# Reshaping a minibinder against a DUF5666 domain

The surface covered by the binder ran along the target's strands and spread onto nearby loops and a helical stretch near the N-terminus. The target was a DUF5666 domain-containing protein from Acidobacteriota, and the binder was a 65-residue miniprotein with four strands and a helix.

Target sequence: MIWQMSLLDHLRMNKEPNPSNKKPGTTLPGTVEKIIKPTDPSLPEKAQIDVEGADDLYREIRIENTLTDENGNKVGLNEGAQVDVTIEADRADTTKKK

Starting binder: DDRDATITPIYDEDGQLVGASVTFDDGSFVIGHRTRNGALIMISQAKDEEQKEAAYEAIKALLAS

Predicted starting complex, target first:
């Protein structure tokens, strides 16, 4: 079952924007470095995303490279695509510093 | 702005719900994925901060269910 316009639109309508409110997190730019195609064609391909500014050893993220566009077609990211990478913590996993 | 959006759940190899993607009709998207430690990683290409925030909240709501 596909969730479409009504759920997302409902969330947007019930949300009061407040420019001073921020969630705990950080955003770094990322670039799709390569697409990893498995030998077994029944397995999904993955996008390897290089996160700029991260340490070399830990700067890569791999995600399944399958999106569904507005027409129901499956699409994927291309090599070189520029994205934002945002990491957000659950409040329960944070420590107050005030 | 009432734009159409499609939300698609993402499952790992064991069938566990680990993320979701939201795609808008202008080509903007957000993919959210939960880490083993409970953090949420979002990967996005969105032109509108309100779209991005709405998509993020929809993903969080799906993953909380």
């Amino acid at each position: 079952m596909i969730w479409q316009m009504s759920l997302l639109d409902h969330l947007r309508m019930n949300k009061e924007p407040n420019p001073s409110n921020k969630k705990p997190g950080t955003t770094l730019p990322g670039t799709v470095e390569k697409i990893i195609k498995p030998t077994d064609p029944s397995l999904p391909e993955k996008a390897q995303i290089d996160v700029e500014g991260a340490d070399d050893l830990y700067r890569e993220i791999r995600i399944e490279n399958t999106l569904t566009d507005e027409n129901g077609n499956k699409v994927g990211l291309n090599e070189g695509a520029q994205v934002d990478v945002t990491i957000e913590a659950d409040r329960a996993d944070t420590t107050k510093k005030k | 702005d009432d734009r159409d959006a499609t939300i698609t759940p993402i499952y790992d190899e064991d069938g566990q719900l680990v993320g979701a993607s939201v795609t808008f009709d202008d080509g903007s998207f957000v993919i959210g994925h939960r880490t083993r430690n409970g953090a949420l990683i979002m990967i996005s290409q969105a032109k509108d901060e309100e779209q991005k925030e709405a998509a993020y909240e929809a993903i969080k709501a799906l993953l909380a269910s």

All the structures and binding effects described here came from a prediction model, and none from a laboratory experiment. At each step, a script placed a few mutations into the best binder so far, the incumbent, and the two were compared.

## 1. Positions 29, 45 and 53

Phe29Thr, Gln45Asp and Glu53Asp together ranked far worse than the starting design. The binder's Phe29, on its third strand, had packed against target Leu67 and Leu77, while its loop residue Gln45 hydrogen-bonded to the backbone of target Gln82. Helical Glu53 had only grazed target Lys15. The variant could not be placed reliably, so a poor match between polar threonine and the leucines was only one possible cause.

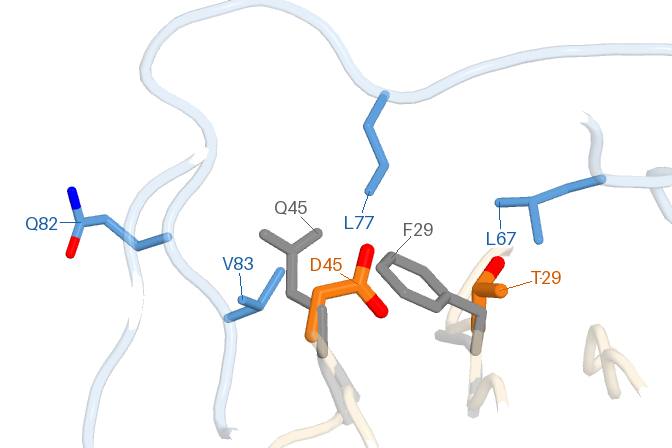
Phe29Thr and Gln45Asp, laid onto the earlier pose near target Leu67, Leu77, Gln82 and Val83, with old side chains gray, new ones orange and target residues blue. Only one of the repeated predictions is pictured each time, with dashes for its possible hydrogen bonds; the text follows the consensus of the predictions, so the two can differ.

## 2. Positions 2, 7 and 42

The calculation disfavored Asp2Glu, Ile7Pro and Met42Arg, and found no dependable pose. Binder Asp2 had sat near the like-charged target Asp9. Ile7 and Met42, on the first and fourth strands, had made backbone hydrogen bonds and side-chain contacts with target Trp3 and Thr86, respectively. Proline fits strands poorly and arginine added a charge, so either might have interfered.

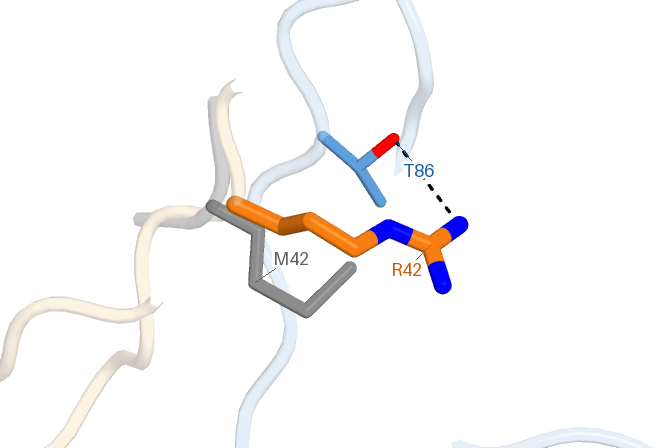
Met42Arg beside target Thr86.

## 3. Positions 1, 5 and 6

Asp1Tyr, Ala5Leu and Thr6Phe were predicted to be neutral. On the binder's first strand, Phe6 gained packing against target Glu70, but position 5 lost its hold on target Met5 and Leu8. The binder's N-terminus let go of target Arg12, and its Phe24 left target Leu8. Gains and losses may have cancelled, and the starting design stayed.

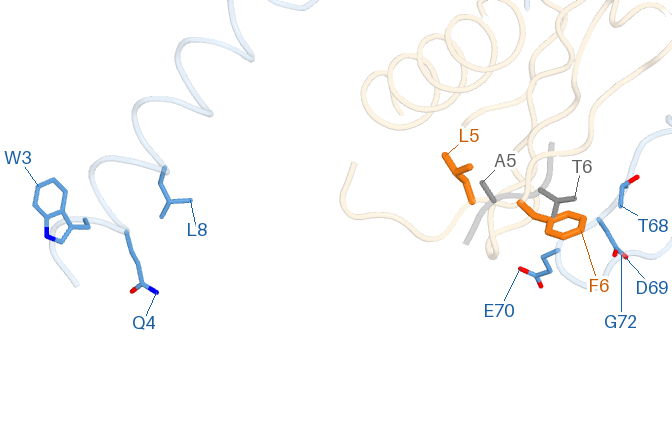
Thr6Phe and Ala5Leu with target Trp3, Gln4, Leu8, Thr68, Asp69, Glu70 and Gly72.

## 4. Positions 1, 23 and 33

With Asp1Ser, Thr23Val and His33Tyr, the design ranked better and became the incumbent. On the binder's third strand, Tyr33 packed against target Ile63, where histidine had made no lasting contact. Val23, on the second strand, gave up threonine's hydrogen bond to the backbone of target Thr68 but still rested on Thr68 and Asp69. The links from binder position 1 to target Arg12 and from binder Phe24 to target Leu8 disappeared. Added nonpolar packing plausibly outweighed these losses.

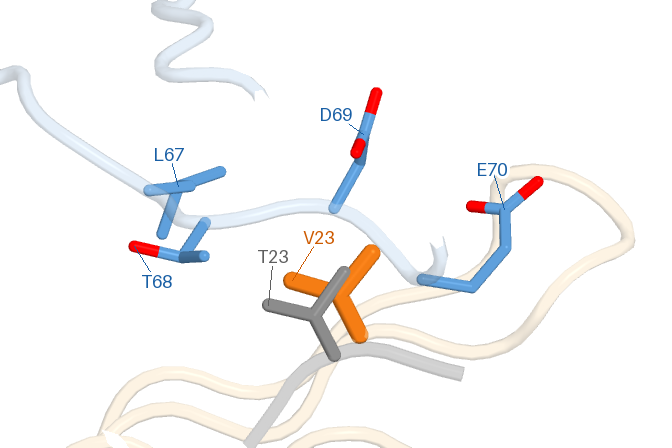
Thr23Val against target Leu67, Thr68, Asp69 and Glu70.

## 5. Positions 25 and 56

Asp25Asn and Tyr56Gln left the ranking essentially unchanged and were not kept. Binder loop residue 25 packed against target Glu70 with or without its charge. On the helix, Tyr56 had hydrogen-bonded to and packed against target Thr86, which glutamine merely brushed. Binder Met42 gained packing on target Thr86 and Glu88, perhaps compensating.

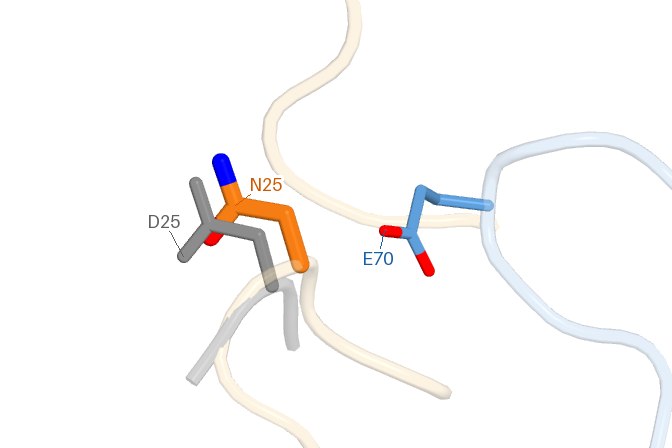
Asp25Asn next to target Glu70.

## 6. Positions 3, 41 and 56

The predicted effect of Arg3Ile, Ile41Met and Tyr56Leu was neutral, so the incumbent stood. On the binder's fourth strand, flexible Met41 packed against target Ile61 and Ile87, which isoleucine had hardly reached. Leu56 lost tyrosine's contacts with target Thr86, binder Met42 again packed there, and loop residue Ile3 made no stable contact. Tyr56 appeared replaceable.

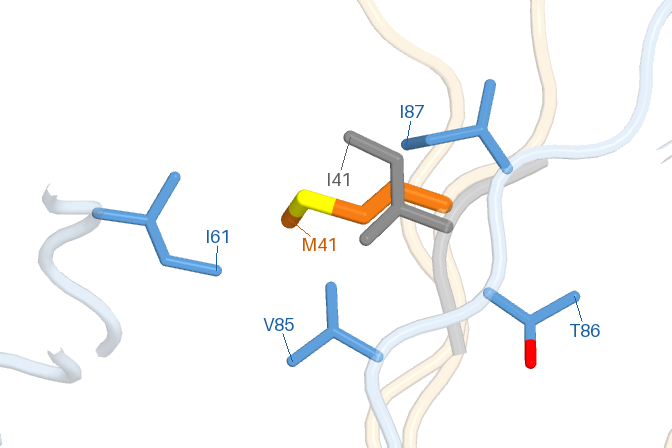
Ile41Met with target Ile61, Val85, Thr86 and Ile87.

## 7. Positions 5, 29 and 55

Ala5Arg, Phe29Asp and Ala55Val were strongly disfavored by the calculation, with no trustworthy pose. The binder's two alanines had been marginal contacts, whereas its Phe29 had covered target Leu67 and Leu77. Burying a carboxylate against leucines costs it its water, which made Asp29 a likely, though unproven, cause.

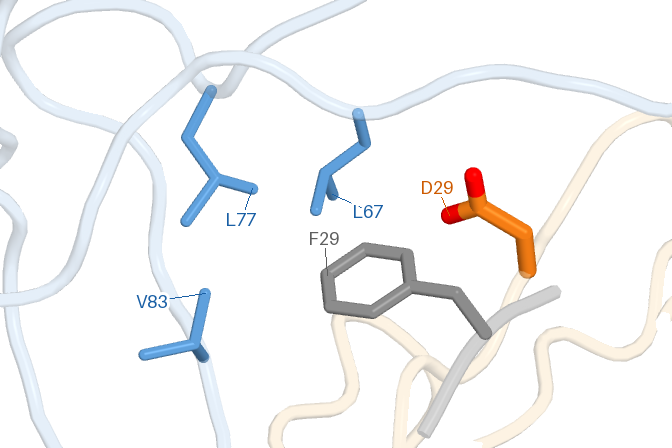
Phe29Asp near target Leu67, Leu77 and Val83.

## 8. Positions 4 and 24

Asp4Leu and Phe24Leu ranked worse. Binder loop position 4 made no persistent contact either way, but the smaller Leu24, on the second strand, lost phenylalanine's packing on target Leu7. Binder Val23, Asp25 and Gln45 also lost contacts with target Thr68, Glu70 and Gln82, respectively. New packing on target Val75 and Leu77 apparently did not compensate.

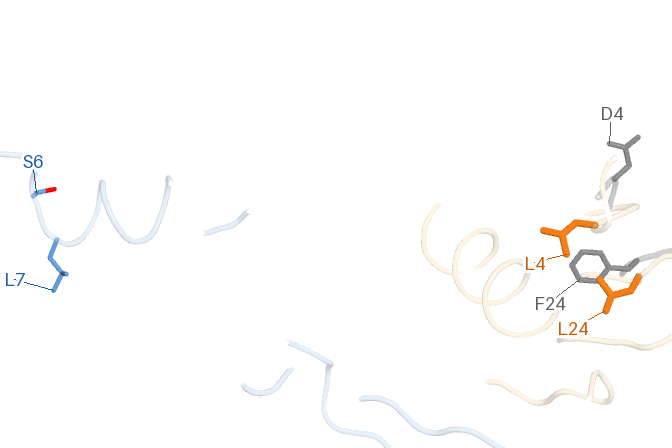
Asp4Leu and Phe24Leu with target Ser6 and Leu7.

## 9. Positions 44 and 55

The pair Ser44Lys and Ala55Met was predicted to be highly deleterious. Binder Ser44, on the fourth strand, had paired through its backbone with target Asp84, and helical Ala55 had skimmed target Leu7. Although lysine could in principle attract that aspartate, no reliable complex emerged. Either larger side chain may have crowded the interface or the binder's own fold.

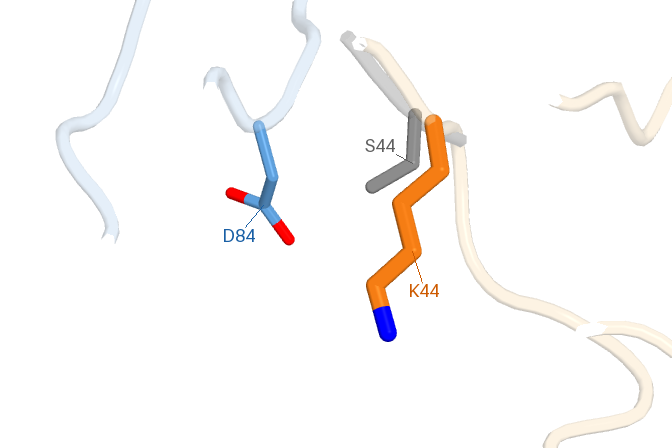
Ser44Lys beside target Asp84.

## 10. Positions 25, 41 and 52

Asp25Ala, Ile41Ser and Lys52Arg ranked far below the incumbent, and the pose became uncertain. Binder Asp25 had leaned on target Glu70, and helical Lys52 had formed a salt bridge with target Asp84. Binder Ile41 had lightly touched a largely nonpolar patch including target Ile61, Val85 and Ile87. Small, polar serine seemed ill suited there, although its effect was not isolated.

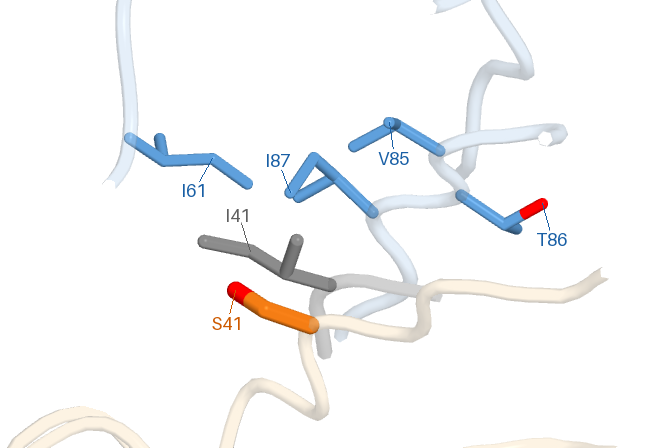
Ile41Ser with target Ile61, Val85, Thr86 and Ile87.

## 11. Positions 7, 33 and 61

The calculation disfavored Ile7Met, Tyr33Asp and Ala61Glu. Binder Met7 still packed on target Trp3 but lost the backbone hydrogen bond, and helical Glu61 scarcely reached target Asn14. Short, charged Asp33 lost tyrosine's contact with target Ile63. That loss was a plausible cause, and new packing on target Met1 and Val85 did not rescue the design.

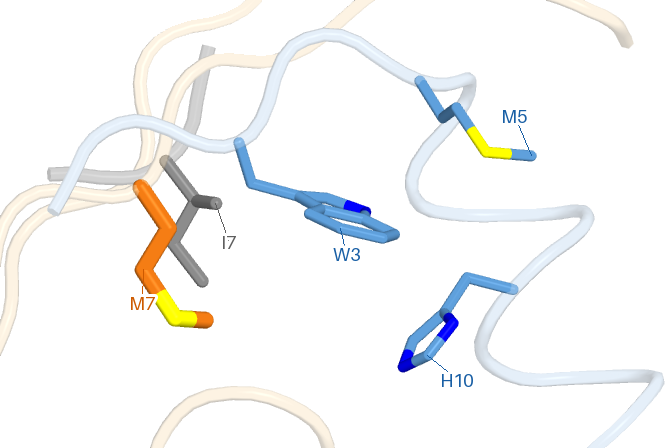
Ile7Met near target Trp3, Met5 and His10.

## 12. Positions 35 and 42

Thr35Asp and Met42Phe were predicted to be strongly beneficial, and both entered the incumbent. On the binder's third strand, Asp35 hydrogen-bonded to and packed against target Tyr58, where threonine had made no consistent contact. Phe42 kept the backbone pairing with target Thr86 and added side-chain packing on it. Binder Thr6 and Ile41 gained packing on target Asp69 and Ile87, respectively, though binder Val23 left target Thr68 and binder Asp25 lay near the like-charged target Glu70. A new polar anchor and a better covered strand may both have helped.

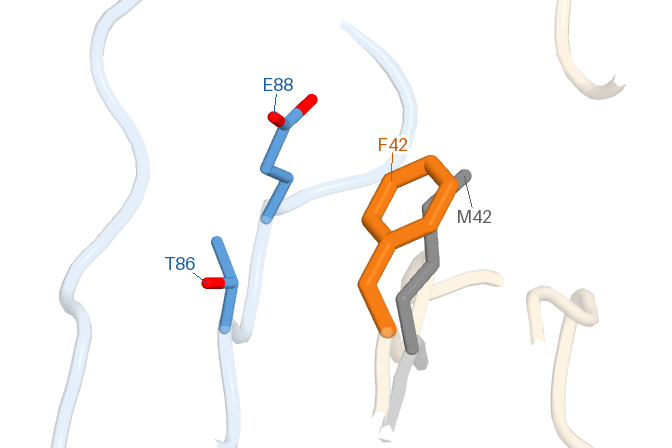
Met42Phe with target Thr86 and Glu88.

## 13. Positions 29 and 31

Together, Phe29Gln and Ile31Ala ranked worse. Binder Gln29 still lay against target Leu67 and Leu77, but brought a polar amide to them. On the same strand, Ala31 lost isoleucine's packing on target Leu67. The binder's second strand gained contacts, while its Asp35 stopped packing on target Tyr58 and its Gln45 left target Gln82 and Val83. Poorer nonpolar cover of the leucines was a reasonable explanation.

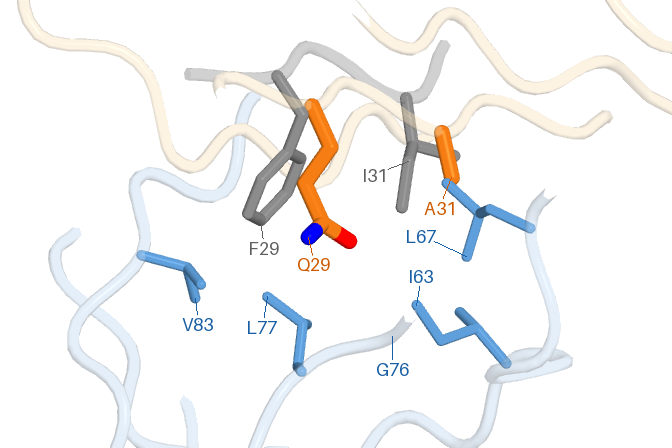
Phe29Gln and Ile31Ala with target Ile63, Leu67, Gly76, Leu77 and Val83.

## 14. Positions 5 and 29

Ala5Met and Phe29Trp came out as deleterious in the prediction. Binder Trp29 reached target Val83 as well as both leucines, while position 5 made no lasting contact. The pose shifted, separating binder Thr6 from target Asp69 and binder Phe24 from target Leu7. The larger ring may have gained its contact at the expense of the overall fit.

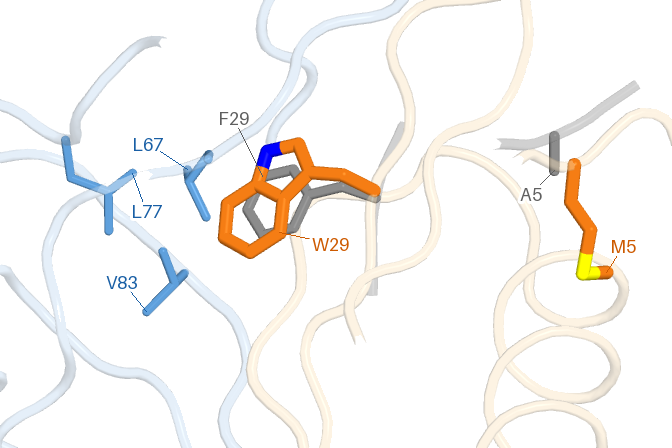
Phe29Trp and Ala5Met with target Leu67, Leu77 and Val83, the old binder laid onto the new pose.

## 15. Positions 7, 29 and 45

Ile7Met, Phe29Val and Gln45Asn were favored by the calculation and carried forward. Binder Val29 kept the packing on target Leu67 and Leu77. Asn45 traded contacts with target Gln82 and Val83 for packing on Leu77, and Met7 lost its backbone bond to target Trp3, now only grazing it. Meanwhile, binder Ser21 settled on target Leu67, and binder Val23 on target Thr68 and Val75. Compact valine may have let the second strand approach while keeping position 29 nonpolar.

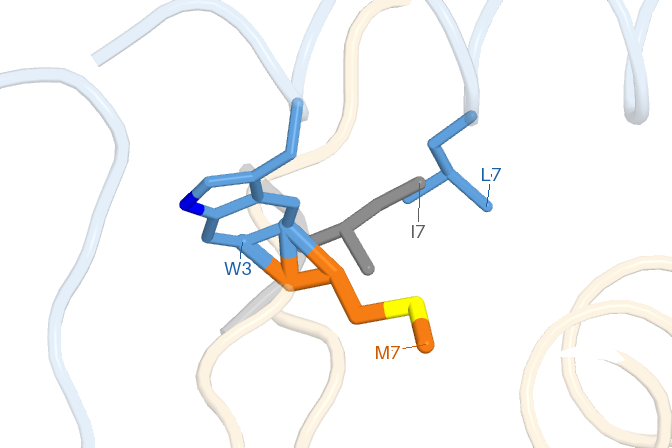
Ile7Met near target Trp3 and Leu7.

## 16. Positions 4, 33 and 60

The design carrying Asp4Glu, Tyr33Glu and Lys60Arg ranked worse. Binder Glu33 still packed on target Ile63 and hydrogen-bonded to the backbone of target Glu64, but approached that residue's negative charge. Helical Arg60 kept the salt bridge to target Glu88 while pressing against the positive target Lys23. Binder Glu4 hardly touched the target. Despite some new packing, binder Asp35 lost target Tyr58 and binder Ser21 lost target Leu67. Those losses and the charge repulsions may have been responsible.

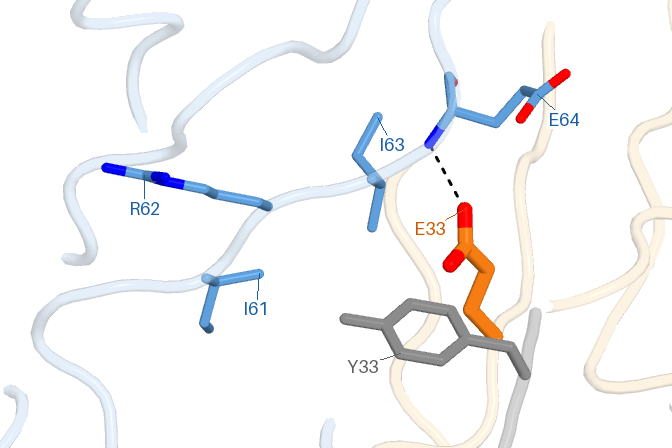
Tyr33Glu with target Ile61, Arg62, Ile63 and Glu64.

## 17. Positions 2, 5 and 41

Asp2Glu, Ala5His and Ile41Glu were heavily disfavored, and the model could not settle on a pose. Binder positions 2 and 5 had made little or no contact, whereas Ile41 had packed against target Tyr58 and Ile87. A charge in this nonpolar setting was the likeliest cause, consistent with methionine being tolerated there and serine appearing in a much poorer design.

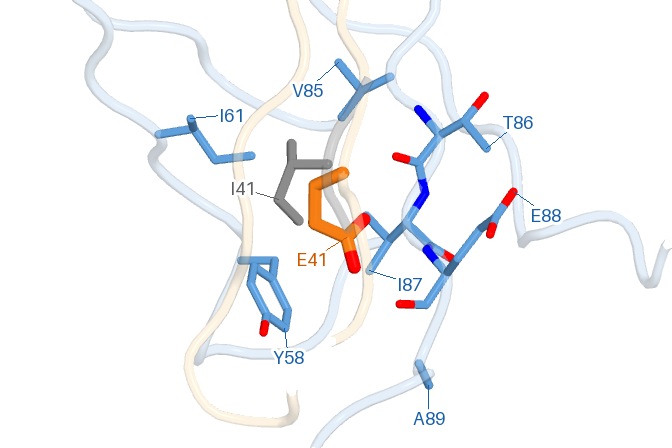
Ile41Glu, laid onto the earlier pose, with target Tyr58, Ile61, Val85, Thr86, Ile87, Glu88 and Ala89.

## The final design and the target's preferences

The best design overall was the incumbent from step 15, which ranked far better than the start and had a confidently predicted interface. It carried Asp1Ser, Ile7Met, Thr23Val, Phe29Val, His33Tyr, Thr35Asp, Met42Phe and Gln45Asn.

Final binder: SDRDATMTPIYDEDGQLVGASVVFDDGSVVIGYRDRNGALIFISNAKDEEQKEAAYEAIKALLAS

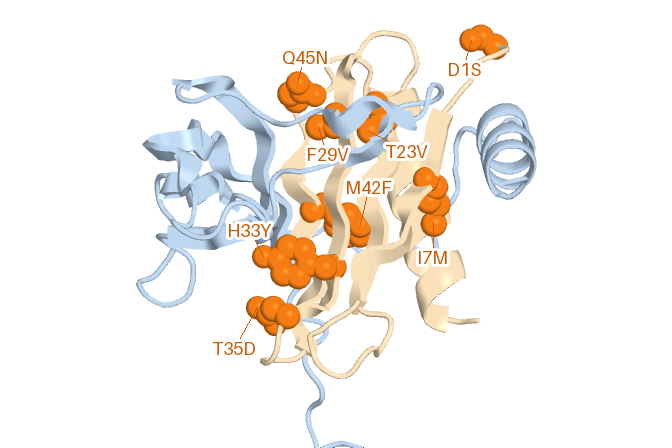
The final complex, with the target pale blue, the binder pale orange and side chains that differ from the start as orange spheres.

Because mutations always came in groups, each single-position preference remained an inference. The predictions favored a binder strand paired through positions 40, 42 and 44 with target Glu88, Thr86 and Asp84. Along it, they favored a nonpolar residue at 41, phenylalanine at 42 and small serine at 44, with Ile43 resting on target Ile49, Ile63, Val83 and Val85. Binder Lys52 and Lys60 supplied salt bridges to target Asp84 and Glu88.

Beside this strand, the predictions favored moderately sized nonpolar residues at binder positions 23, 29 and 31 around target Leu67, tyrosine at 33 against target Ile63, and aspartate at 35 to hydrogen-bond with target Tyr58. They disfavored designs with polar or charged residues at 29 or 41, tryptophan at 29, acids at 33, or long side chains at 44 and 55 together.